The surface this binder covers is a stretch of beta strand and the loops beside it, on a LytTR family transcriptional regulator from Spirosoma. The binder is a 79-residue minibinder. All structures and outcomes here are computed, with each sequence change judged from a predicted complex rather than measured.

Target sequence: MKRINLTSQSDAIDYLSSSSNYTTIYCTDHTNWLLAKTLKACLAELPGFVRIHRQYAVNLRYIVKVRLVAPKTAEVLVGNVWLPVSRRLFREVDQKLGITQPNPNRGRWHYMDLQPDQPVRAERV

Starting binder: QESFEERLRKGERVANNPDASDKDIERAMSNMVKLMNDILKKYGLSDDDFDPVPLSGNLRAALRDIISQVAEAIRKYAQ

Co-folded model of the target and the binder:
């Protein structure tokens, strides 16, 4: 039986999703894996991830774009998928990502499109 | 009240039911994860003792994989 060390595997992971009492890992190589752990338990081993929704946590390293869809309603592009930021978590996520303002700690996060019905564009190099 | 073996058989019935919906299969997967965690707790095992289950777009195959791991744990630890 295996030994998954999520901390050592973090660079291979784009994002996590929660389904009831298990977690799906979405990897950068496009493979997906189920873990018999809650999202909370997984995140305790993944300090470079941020929970953006009850069902989703994303790897800060692999965020490609952020868009503001409406006031306090945002989405995050990671890998090839747009994931919702919940209203409840919006303020905390905005503090980390600078959705309404650039986050200087991101370095490559240059521009937010502030038109609420259009994607916010920021490119990773 | 239900034994580990009875809970496992319920999961197997869903995995073997060709009419099971994706929602039925997802519910069975959740029940098998709970069963797995109950076994881990009872015998002092870590959740690292179960292998990650590949999700190659076939939820039924994922359910069968987790059932197989639960069955092995029951044979090994619950006697």
């Amino acid at each position: 039986m295996k030994r998954i060390n999520l901390t050592s595997q973090s660079d291979a992971i784009d994002y996590l999703s929660s389904s009831s009492n298990y977690t799906t890992i979405y990897c950068t190589d496009h493979t997906n894996w189920l873990l018999a752990k809650t999202l909370k338990a997984c995140l305790a081993e993944l300090p470079g991830f941020v929970r953006i929704h009850r069902q989703y946590a994303v790897n800060l390293r692999y965020i490609v774009k952020v868009r503001l869809v409406a006031p306090k309603t945002a989405e995050v592009l990671v890998g090839n998928v747009w994931l919702p930021v919940s209203r409840r978590l919006f303020r905390e996520v905005d503090q980390k990502l600078g959705i309404t303002q650039p986050n200087p700690n991101r370095g490559r996060w240059h521009y937010m499109d502030l038109q609420p019905d259009q994607p916010v564009r920021a490119e990773r190099v | 009240q239900e034994s580990f073996e009875e809970r496992l058989r319920k999961g197997e019935r869903v995995a073997n039911n060709p009419d099971a919906s994706d929602k039925d299969i997802e519910r069975a997967m959740s029940n098998m994860v709970k069963l797995m965690n109950d076994i881990l707790k009872k015998y002092g095992l870590s959740d690292d003792d179960f292998d990650p289950v590949p999700l190659s777009g076939n939820l039924r195959a994922a359910l069968r994989d987790i059932i197989s791991q639960v069955a092995e744990a029951i044979r090994k630890y619950a006697q």

At the start, the loop between the binder's second and third helices runs along the target strand. Binder V53 and L55 form backbone hydrogen bonds with target L34 and N32, and the L55 side chain rests against target T24, N32 and L34. Binder P52 sits against target I4, W33 and L35. From helix 2, binder S30 hydrogen-bonds to target S20 and N21, while binder V33 meets target N21, Y22 and A36. Every swap below is a change to the binder.

Let's talk about E26T. It doesn't appreciably change predicted binding. Glutamate and threonine both only graze target Y22 from this spot in helix 2. Binder M29 also loses its contact with Y22 at no evident cost, and the starting design remains the running best.

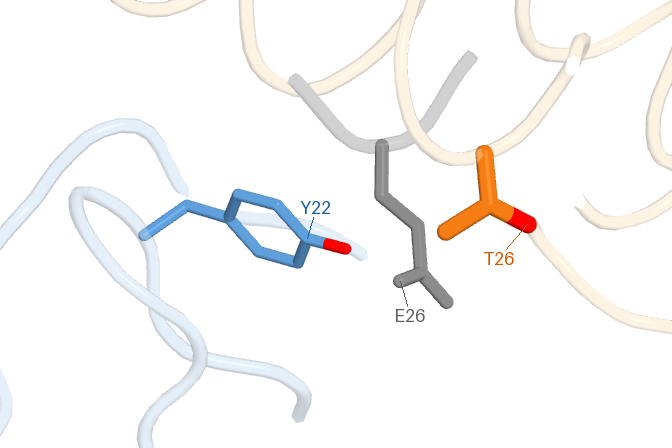
E26T beside target Y22, with the old side chain gray, the new one orange and target residues blue. Dashes in these pictures mark polar contacts in a single prediction; a bond that most other predictions lack is treated as absent in the text.

Making M29L, D47L, P52K and L55Y together leaves the predicted hold on the target much looser. The variant has no reliable placement, so we can reason only from the old contacts. Binder M29 lay against target Y22, and binder D47 against target K37. Lysine at 52 brings charge to a nonpolar patch, and tyrosine at 55 needs more room than leucine. Either could be costly, but this step cannot separate the swaps.

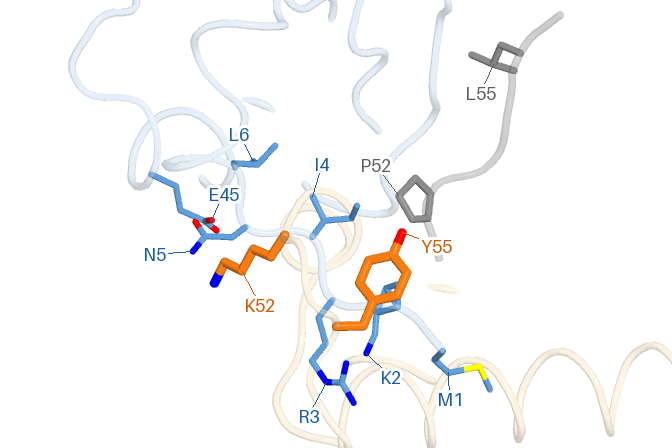
P52K and L55Y laid onto the earlier pose, with target M1 through L6 and E45.

Here M29Q, S30L, L55V and E72W are examined. Modelled binding is greatly diminished, and no dependable complex emerges. Leucine cannot make the side-chain hydrogen bonds of binder S30, and the shorter valine at 55 may fall short of target T24. Position 29 also turns polar, while E72, in helix 3, had no lasting contact to lose.

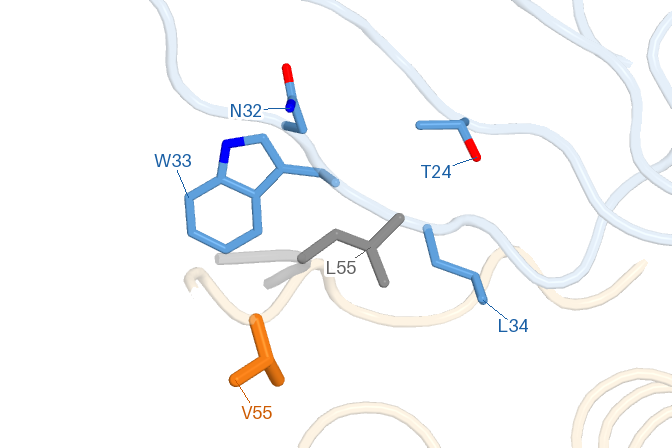
L55V laid onto the earlier pose, with target T24, N32, W33 and L34.

The combination of D48A, P52N, L55S and E72Q seems to hurt badly in the prediction. Binder D48 only brushed target R3 and K37, but P52 and L55 supplied much of the loop's nonpolar contact. Making both polar plausibly explains why the binder finds no clear position.

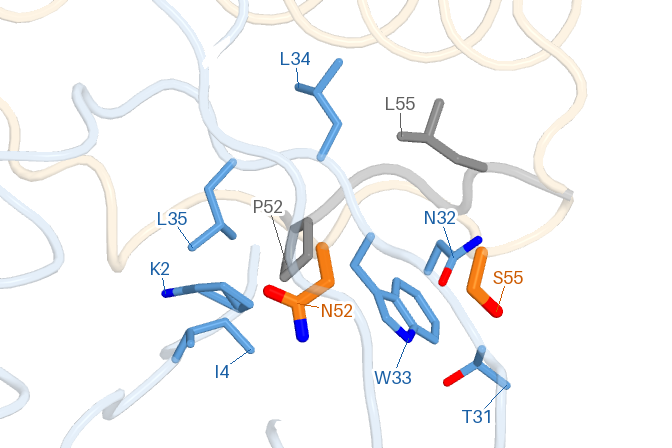
P52N and L55S laid onto the earlier pose, with target K2, I4 and T31 through L35.

The likely effect of E26G, D49N, P52S and L55K is that binding gets far weaker. Again the placement is uncertain, and again positions 52 and 55 both turn polar. In addition, glycine may loosen helix 2, and D49N removes a negative charge near target K2.

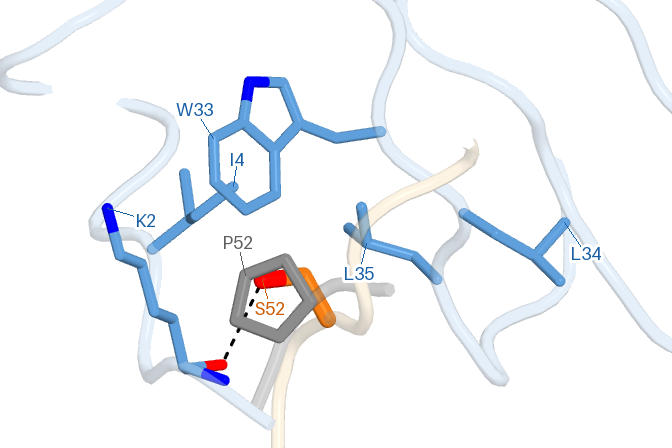
P52S with target K2, I4, W33, L34 and L35.

Flag on F50D: a large predicted affinity loss. This single swap is enough to leave the complex ill-defined, although binder F50 has no consistent target contact in the starting model. The contacts therefore don't explain the result. Perhaps the ring supports the shape of the loop in a way a small, charged side chain cannot.

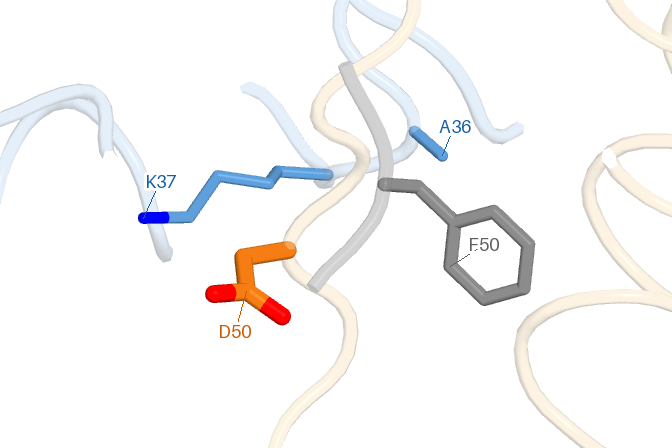
F50D laid onto the earlier pose, with target A36 and K37.

Let's talk about V33W, D51E, L55N and E72I. Together they sharply hurt predicted binding, with no convincing fit to the target. Tryptophan may crowd the space binder V33 occupied against target N21, Y22 and A36, and asparagine gives up the greasy side chain at 55. Binder D51 was only at the fringe of target K2.

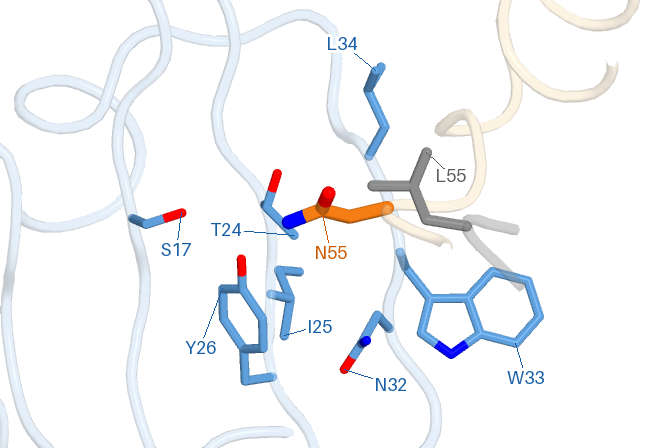
L55N laid onto the earlier pose, with target S17, T24 through Y26 and N32 through L34.

The set K34H, F50Y and P52I leaves the computed hold much looser, and the binder's position unresolved. Binder K34 scarcely reached target N21, and the other swaps look mild: a ring stays a ring, and position 52 stays nonpolar. Yet tyrosine adds a hydroxyl, and isoleucine lacks proline's backbone constraint, so the loop may need precise shape as well as greasiness. None of these combinations, nor F50D, is kept.

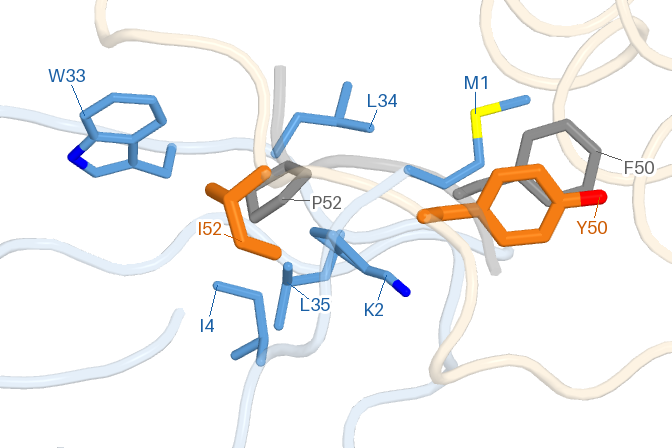
P52I and F50Y laid onto the earlier pose, with target M1, K2, I4 and W33 through L35.

Here N37L is examined. Predicted binding is enhanced by it. The helix 2 asparagine hardly reached target A36, whereas leucine settles against it, a natural partner for alanine's methyl group. Binder K34 also comes to rest on target N21, while binder M29 leaves target Y22 and binder P52 leaves target W33. This becomes the running best.

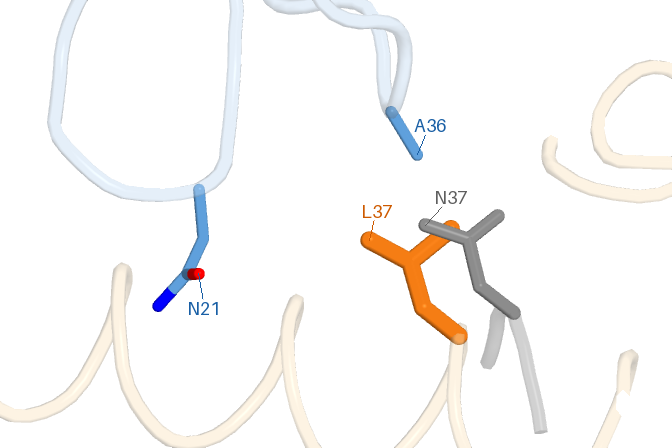
N37L with target N21 and A36.

The joint change L37A, F50N and V53I seems to hurt severely in the model, which yields no trustworthy arrangement. In the running best, binder F50 lies against target L34 and A36, so shrinking L37 and making position 50 polar probably strips nonpolar cover from one patch. Isoleucine at 53 could in principle keep the backbone bond to target L34, but its own effect is unknown.

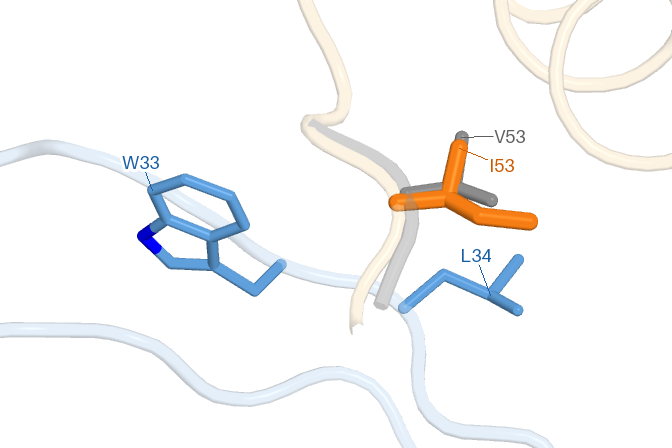
V53I with target W33 and L34.

The likely effect of S30D, D51E, P54D and D65S is that binding gets stronger. Serine at 30 bonded to target S20 and N21. Aspartate concentrates on N21, pressing against it and hydrogen-bonding to both side chain and backbone, as suits a good acceptor. Position 54 keeps its contact with target W33, position 51 slips from resting on target K2 to skimming it, and position 65 stays off the interface. Binder P52 loses a contact with target M1. No swap can claim the gain alone, and all four enter the running best.

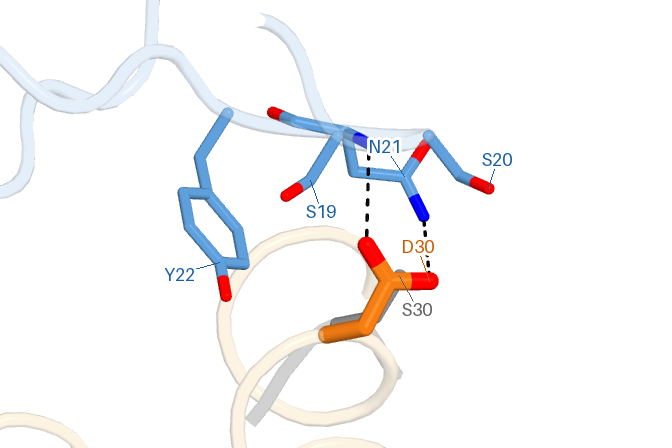
S30D with target S19, S20, N21 and Y22.

Flag on R13A: a probable no-op for predicted affinity. Neither arginine nor alanine engages the target from this position in helix 1, so the running best keeps R13.

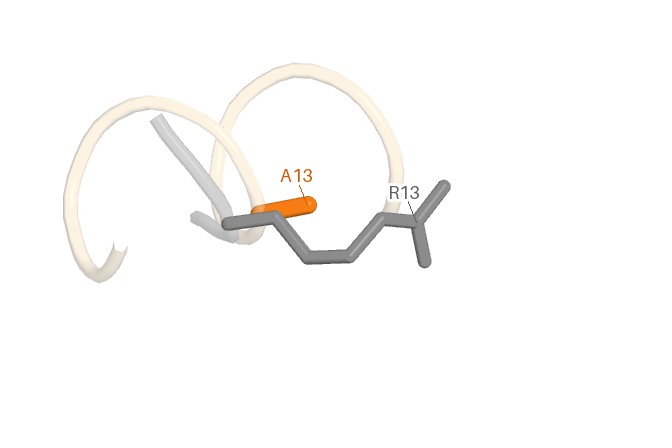
R13A, with no target residue near enough to draw.

Let's talk about M32Q, M36A and D48E. They help predicted binding. Binder positions 32 and 36, in helix 2, make no regular target contact before or after. In the loop, D48 merely leaned on target R3, while the longer glutamate forms a salt bridge and a backbone hydrogen bond with it. Binder V53 also gains side-chain contact with target L34. The salt bridge is an attractive explanation, though the helix swaps may contribute indirectly. All three are carried forward.

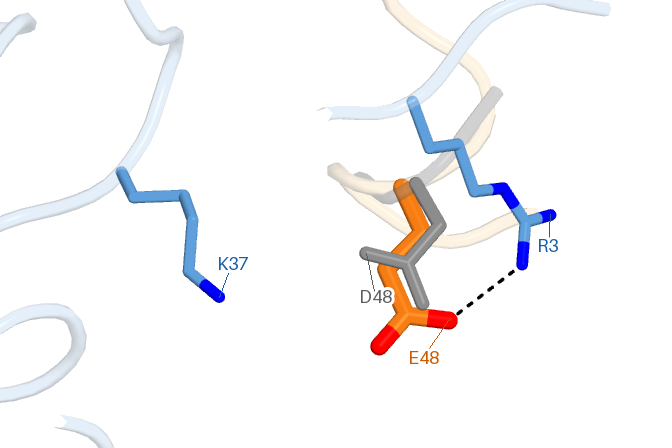
D48E with target R3 and K37.

Combining D30S, D54N and S56G leaves the predicted hold about as it was. Serine at 30 recovers its bonds to target S20 and N21, and asparagine at 54 still lies on target W33. Glycine gives up the hydrogen bond from binder S56 to the backbone of target N32. Elsewhere, binder M29 regains target Y22, binder V53 and L55 lose some packing, and binder E48 nears the like-charged target E45. The changes may be small or may offset each other, and the running best stands.

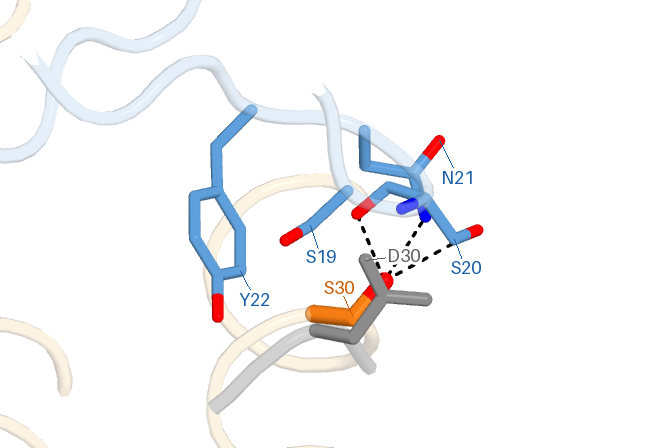
D30S with target S19, S20, N21 and Y22.

Here D30N is examined. Modelled binding is essentially unaffected. Asparagine reproduces aspartate's contacts with target N21, suggesting that hydrogen bonding matters more here than charge. Binder E48 again approaches target E45 without an obvious penalty. D30 stays.

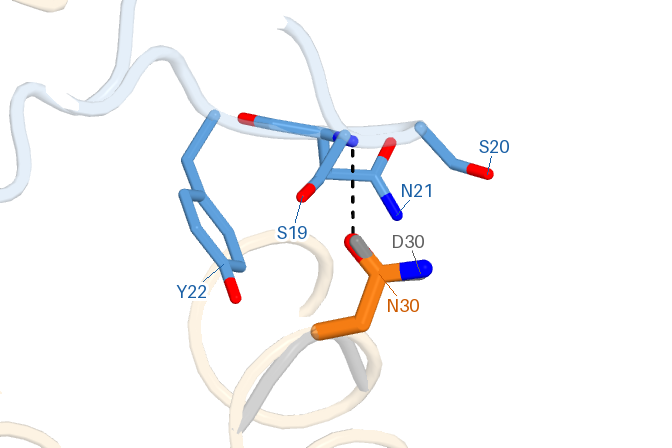
D30N with target S19, S20, N21 and Y22.

The L37Y change seems to hurt a great deal in the prediction. Tyrosine keeps the contact with target A36, adds one with N21, and hydrogen-bonds to the backbone of target N21, A36 and K37. However, binder V33 and F50 both lose their hold on target L34. The larger ring may prop the binder away from that nonpolar contact, a loss the new bonds apparently cannot repay. Leucine is retained.

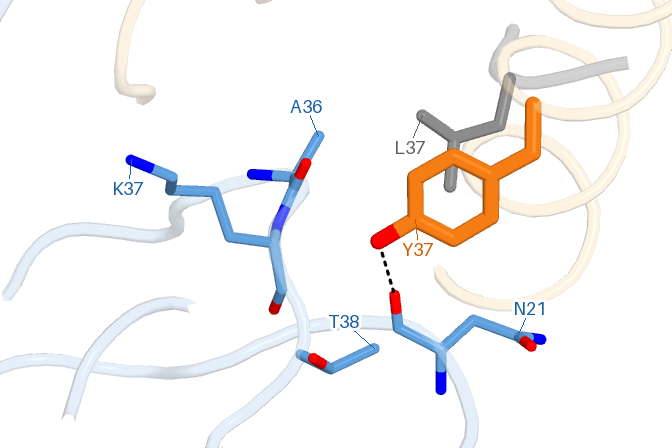
L37Y with target N21, A36, K37 and T38.

The likely effect of E48D, F50V, E51R and I66A is that binding gets much weaker, with no well-defined complex. Shortening binder E48 risks the salt bridge to target R3, and valine offers target L34 and A36 less surface than phenylalanine. Arginine at 51 puts a positive charge near target K2, while I66, in helix 3, only grazed target L34. The blame cannot be divided, and the set is dropped.

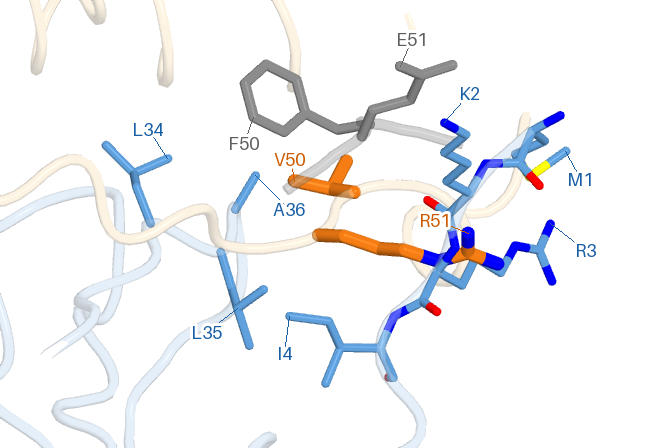
E51R and F50V laid onto the earlier pose, with target M1 through I4 and L34 through A36.

The overall best design carries S30D, M32Q, M36A, N37L, D48E, D51E, P54D and D65S. Its predicted binding is far better than the start's, and its interface is modelled with confidence.

Final binder: QESFEERLRKGERVANNPDASDKDIERAMDNQVKLALDILKKYGLSDEDFEPVDLSGNLRAALRSIISQVAEAIRKYAQ

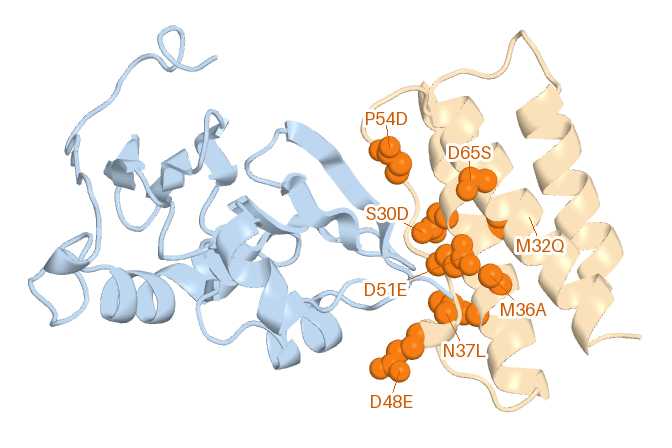
The whole final complex, with the target pale blue, the binder pale orange and side chains that differ from the start as orange spheres.

The predictions favor a binder whose loop pairs with the target strand through the backbone of V53 and L55, flanked by well-fitted nonpolar side chains. Binder V33, L37 and F50 cover the patch at target L34 and A36, P52 meets target I4 and L35, and L55 lies across target T24 and N32 through L34. Every variant that replaces F50, P52 or L55 fares much worse, though only F50 is changed on its own.

Around that core, the predictions favor a small hydrogen-bonding residue at binder 30 for target N21, whether aspartate, asparagine or serine, and acidic residues at binder 48 and 49, which both form salt bridges with target R3 in the final model. Binder positions 13, 26 and 54 appear tolerant. The changes to avoid are a charged replacement for F50, a bulky ring at 37 and, more tentatively, any departure from proline at 52 or leucine at 55.